The target, a FimD/PapC C-terminal domain-containing protein from Morganellaceae, presents β-strands and loops on which hydrophobic and aromatic side chains lie among lysines and asparagines. A binder must cover the greasy parts without stranding the polar groups beside them. All structures and outcomes here are computed, with no experimental confirmation.

Target sequence: MKKGYKLLITLKTPDNKEIPLGAKATMGGDTEYLVSNFNTLYFIADKEKGDIRVTWKQDGNMQQCIIRYDITGTLPTNGIYITKLNCQREI

Starting 71-residue minibinder: SNEKYLYIFAVKDKDGEYDPLVIYAKSLEEAEAKAKEVAEKNGLKFKGYIGSDESSDEPDGVAYYPNKKLN

Here is the predicted structure of the unmutated complex.
Amino acid sequence: MKKGYKLLITLKTPDNKEIPLGAKATMGGDTEYLVSNFNTLYFIADKEKGDIRVTWKQDGNMQQCIIRYDITGTLPTNGIYITKLNCQREI
Amino acid sequence: SNEKYLYIFAVKDKDGEYDPLVIYAKSLEEAEAKAKEVAEKNGLKFKGYIGSDESSDEPDGVAYYPNKKLN
């Protein structure tokens, strides 16, 4: 059967700052996705839940945050899983 | 027969938050025109195009926009 969950994630940022365009998003596979303008991430996942690591450079320093998603038991909207999630900073 | 694409746009909702607006259409031009129309009718501020993907099995038209019926 077809695999791949089309996730369309709007990233919430507590400090009202946008994640830079082109920040890299991955779940540890061989494919990286890029965060688009307007804090939007289109990500095709092979699992119903997991952690997406988002990284970018800011003033020469590597920054990161984690998106924890879980679409288990939900139905897509016209083929797309649309959600709003925090991207949580890690130490 | 699989001529449609999923087109993703960004809008700002009435609370000033970003949200996607998603259209299945045969071209970007068609999708963008529809996206702007939907945004205008619903009091959303159209921000721009985000991206697209192949689609084969979904109906034409608006797949998602911010509305008051969401849970």

Initially, the binder's strands lay L6, I8, P20 and V22 over target L8, Y42 and I80, while its loop residues reach target T77, N78 and I82. Each step mutates the running best. Residues belong to the binder unless marked as the target's.

## Step 1: Two strands and a loop

I8→R, D53→N and D57→Q together rank far worse. The variant has no reliable pose, so only the old contacts offer clues. I8, in strand 1, rests against target L8 and Y42, where a charged arginine probably fits poorly. D53, in strand 3, hydrogen bonds to that same tyrosine.

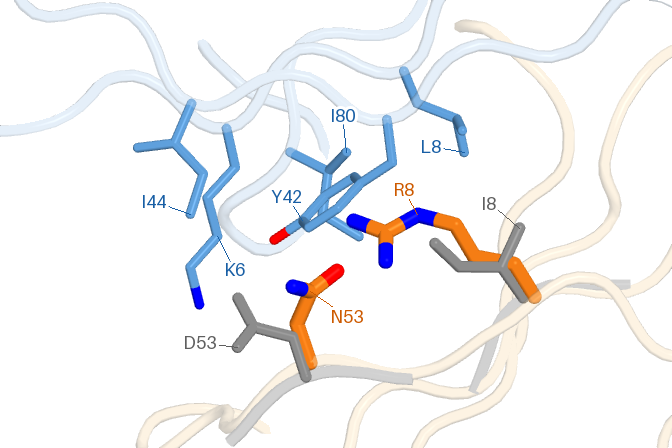
I8→R and D53→N, overlaid on the earlier pose near target L8 and Y42, with old side chains gray, new ones orange and target residues blue. Each close-up shows one of several predicted models, with close polar atoms joined by dashes; the text goes by what most predictions agree on, which may be fewer bonds.

## Step 2: The loop beside target N78

E58→K, V62→H, A63→Y and Y64→W are predicted to be strongly deleterious. No dependable pose emerges. The A63 backbone originally hydrogen bonds to target N78, and Y64 lies against target T77 and I82, so larger rings may crowd this loop.

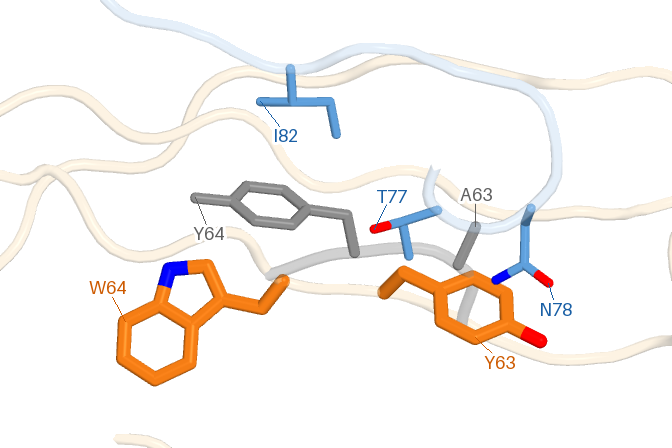
Y64→W and A63→Y with target T77, N78 and I82.

## Step 3: Conservative substitutions

With I8→M, D53→E and Y64→F, the design is predicted to bind much worse. M8 and E53 keep their predecessors' contacts, but F64 loses target T77 and the binder shifts. L6 leaves target Y42, and A63 loses its hydrogen bond. New salt bridges from E17 to target K12 and K84 apparently do not compensate.

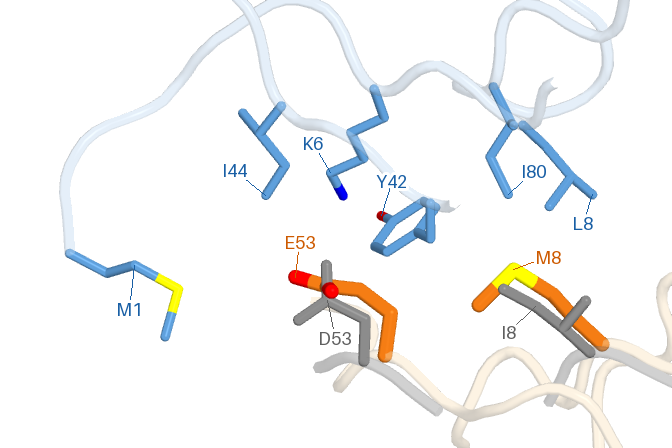
D53→E and I8→M with target K6, L8 and Y42.

## Step 4: Two tyrosines

Y18→F with Y64→H ranks worse. In strand 2, F18 still touches target F38 but lacks the hydroxyl for hydrogen bonding to target E18. H64 retains target I82 and loses T77. The pose also moves, separating L6 from target Y42 and V22 from target I80.

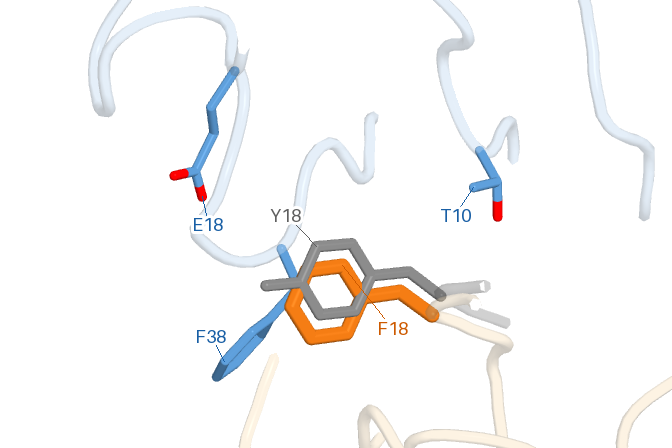
Y18→F with target T10, E18 and F38.

## Step 5: Both flanks of the site

Y24→K, K47→I, G48→A and E58→D are expected to reduce affinity sharply. The binder's placement becomes uncertain. One plausible cost is the strand 2 ring of Y24, which covers target N78 and I80 while hydrogen bonding to the N78 backbone.

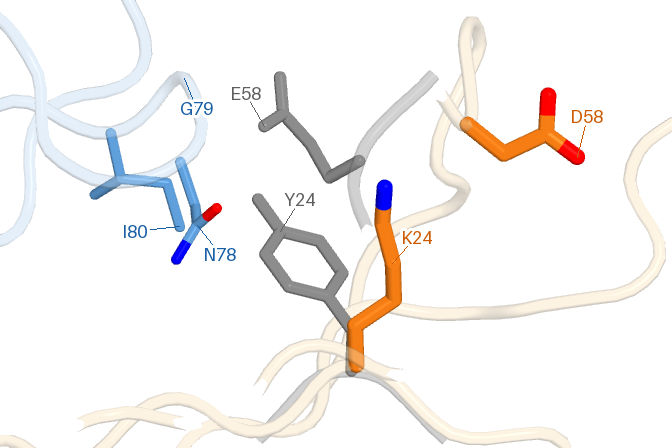
Y24→K and E58→D with target N78, G79 and I80.

## Step 6: Neighbors in strand 3

I50→L and G51→Q are predicted to be beneficial, and both enter the running best. Where isoleucine touches only target T40, leucine also reaches S36 and N37. Glutamine adds a hydrogen bond to target S36 where glycine has no lasting contact. This wider coverage seems to outweigh L6 losing target Y42 and Y64 losing target T77.

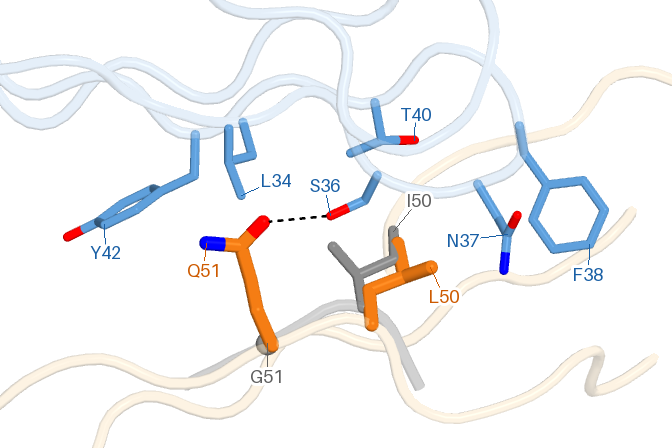
I50→L and G51→Q with target S36, N37 and T40.

## Step 7: Acidic loop residues

The pair E58→D and N67→E ranks far worse. The shorter D58 gives up target N78 and only grazes target K6. Position 67 has no stable contact before or after, so the contacts hardly explain so large a drop.

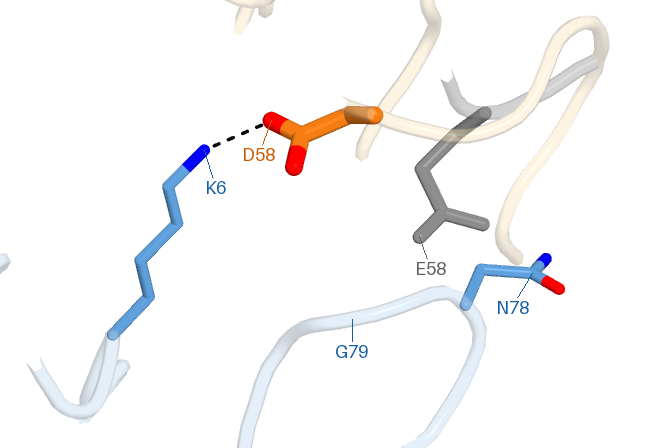
E58→D with target K6, N78 and G79.

## Step 8: Four scattered contacts

Combining L6→M, Y18→L, D53→S and A63→G is predicted to be highly deleterious. No trustworthy pose remains. Leucine removes the ring that meets target F38, serine may be too short to bond with target Y42, and glycine may loosen the loop at target N78.

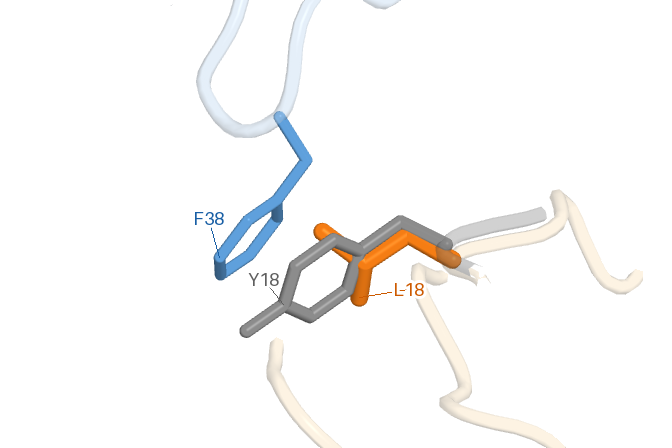
Y18→L, overlaid on the earlier pose beside target F38.

## Step 9: Along the loop

E54→D, S56→P, E58→D and Y65→K are expected to enhance affinity, and all four are carried forward. D58 now forms a salt bridge with target K6. Unlike the tyrosine, K65 engages target I82, packing against it and hydrogen bonding to its backbone. D54 only brushes target K6, and P56 makes no persistent contact, though it may stiffen the loop.

Nearby, P59 meets target N78, and D60 takes over the backbone hydrogen bond from A63. L6 trades target I80 for Y42, and Y64 releases target I82. E58→D also appears in two losing steps, so its value may depend on its companions.

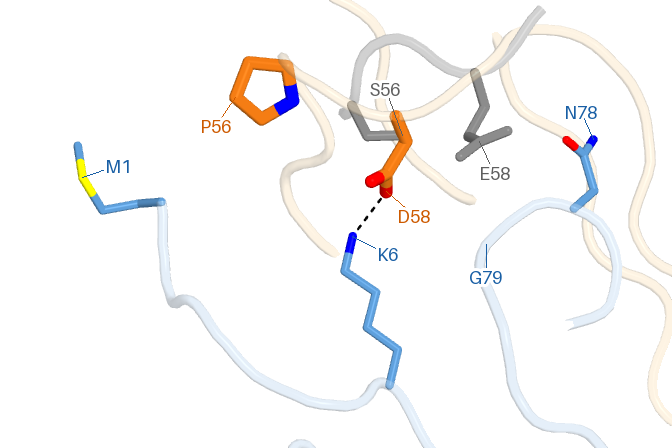
E58→D and S56→P with target K6, N78 and G79.

## Step 10: Two glutamates

D57→E plus N67→E is predicted to bind far worse. E57 gains a salt bridge to target K6, but D58 loses its own, and the loop reverts toward its earlier contacts. In the running best, N67 hydrogen bonds to target K84, a link that glutamate loses despite its complementary charge. N67→E is shared with step 7, making it a suspect, although it is never tested alone.

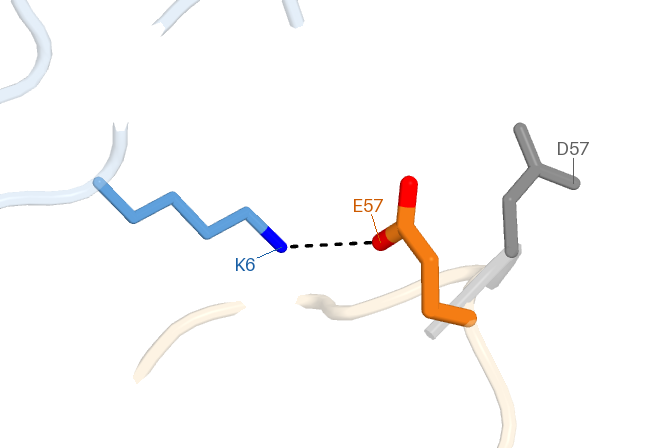
D57→E with target K6.

## Step 11: Strands 1 and 2

L6→N, I8→Y, E17→A and P20→E rank far worse, leaving the pose unresolved. L6, I8 and P20 cover target Y42 and L8, where burying an amide or carboxylate is probably costly and tyrosine may be too bulky. Alanine also cannot keep the salt bridge E17 now makes with target K12.

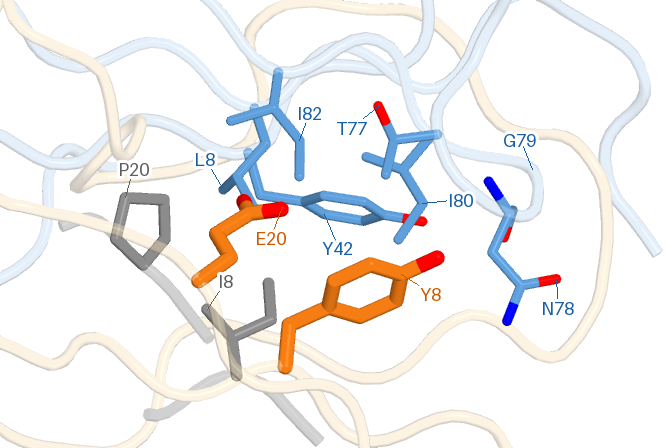
P20→E and I8→Y, overlaid on the earlier pose near target L8, Y42 and I80.

## Step 12: Redistributing charge

D19→L, D57→E and K69→E are predicted to bind better, and this variant becomes the running best. L19, in strand 2, gives up the salt bridge to target K84, which E17 picks up. The longer E57 reaches target K3. E69 has no regular partner, but neighboring L70 now settles against target I82 and T83. The gain may come from added packing and rearranged charge pairs together.

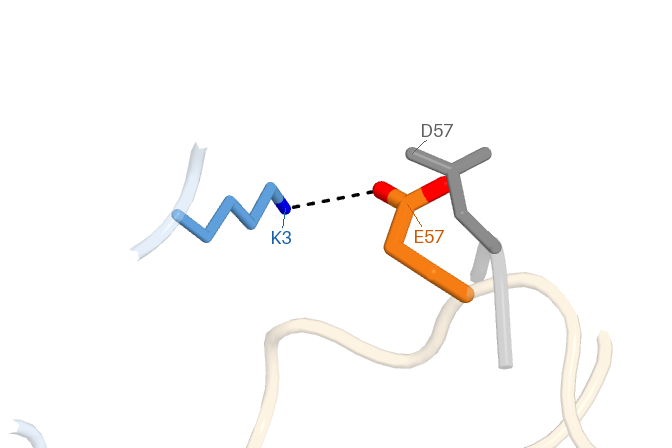
D57→E with target K3.

## Step 13: Smaller or differently branched

I8→V, Y24→A and L50→I are expected to reduce affinity greatly. The complex cannot be placed with confidence. Valine offers less surface to target L8 and Y42, alanine cannot supply Y24's hydrogen bond to target N78, and isoleucine reverses part of step 6.

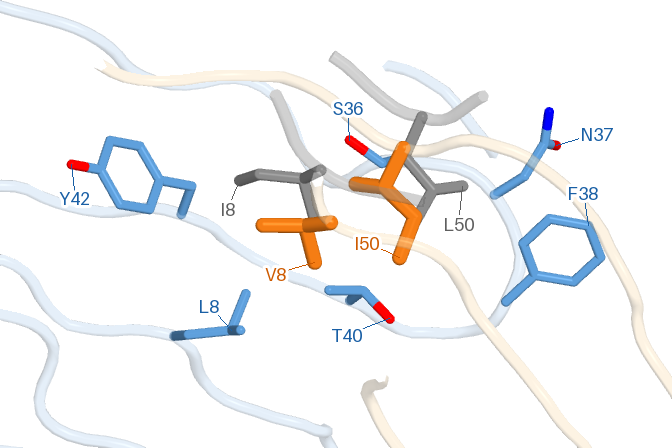
L50→I and I8→V with target L8, S36, N37, T40 and Y42.

## Step 14: Strand 2 and the loop

Together, E17→G, V22→I and D60→T rank far worse. No convincing pose is found. Glycine removes the salt bridge to target K84, isoleucine may overfill the contact with target I80, and threonine could disturb the backbone bond to target N78.

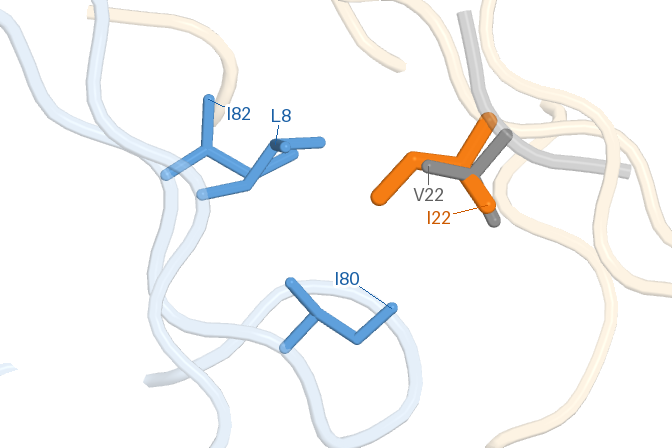
V22→I with target L8, I80 and I82.

## Step 15: Polar replacements

L6→T, A63→S and Y64→R are predicted to be severely deleterious, with no settled pose. L6 now spans target Y42 and I80, a hydrophobic gap that threonine probably fills poorly. A63 touches target T77, while Y64 only skims the target.

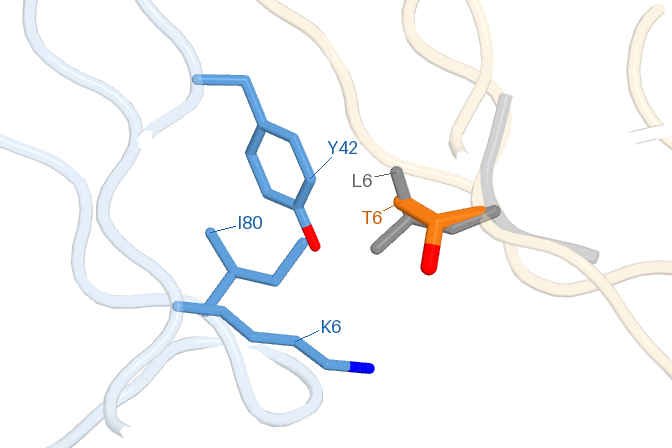
L6→T with target K6, Y42 and I80.

## Step 16: Exchanging rings

A variant with P20→L, Y24→H, D58→W and Y64→N ranks far worse. Its pose is too uncertain to interpret. Leucine may not fit where P20 meets target L8, and histidine may miss the target N78 backbone. D58 and Y64 have little direct contact left to lose.

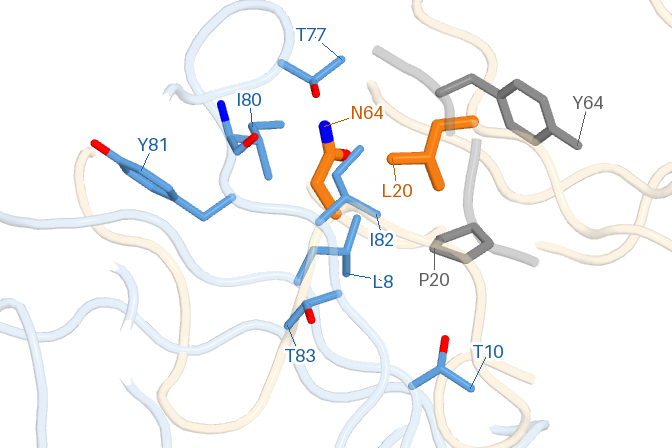
P20→L and Y64→N, overlaid on the earlier pose near target L8, T77 and I82.

## Step 17: The rim

E17→Y, S55→Q and P59→V are predicted to be roughly neutral, and the running best stands. Y17 loses the salt bridge to target K84, V59 has a looser hold on target N78, and Q55 drops a faint contact with target K6. A new salt bridge from E57 to target K6 may offset these losses.

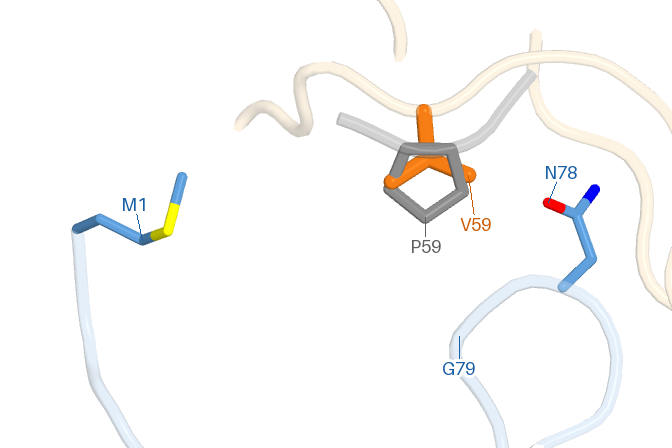
P59→V with target M1, N78 and G79.

## The resulting design

The overall best is the step 12 design, which carries the mutations from steps 6, 9 and 12. It ranks far better than the start and has a confidently predicted interface.

Final sequence: SNEKYLYIFAVKDKDGEYLPLVIYAKSLEEAEAKAKEVAEKNGLKFKGYLQSDDSPEDPDGVAYKPNKELN

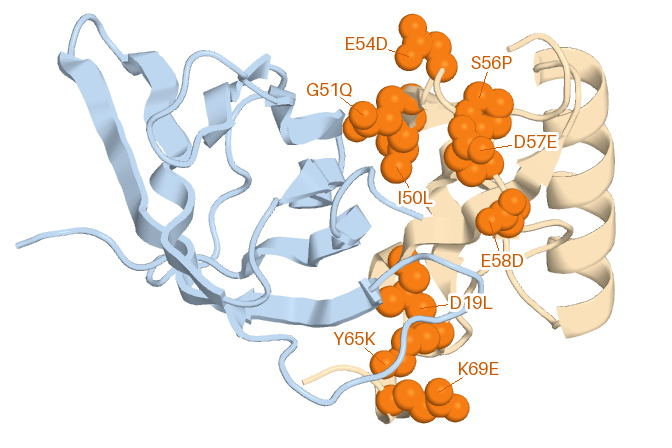
The final complex, with the target pale blue, the binder pale orange and side chains that differ from the start as orange spheres.

## What this target wants

Because mutations always come in groups, single-position preferences remain inferences. The predictions favor a hydrophobic center of L6, I8, P20 and V22 over target L8, Y42 and I80, with A10 and aromatic Y18 against target F38. Around it, they favor D53 hydrogen bonding to target Y42, Y24 bonding to the target N78 backbone, and L50, paired with Q51, covering target S36, N37 and T40.

The favored loop offers target N78 backbone hydrogen bonds from D60 and V62, and places the long aliphatic portions of K65 and L70 against target I82. Neutral N67 suits target K84. Acidic E17 and E57 pair with target K84 and K3, though such rim salt bridges appear interchangeable.

The predictions argue against polar or resized residues in the hydrophobic center, replacing Y24, crowding positions 62 to 64, and glutamate at 67.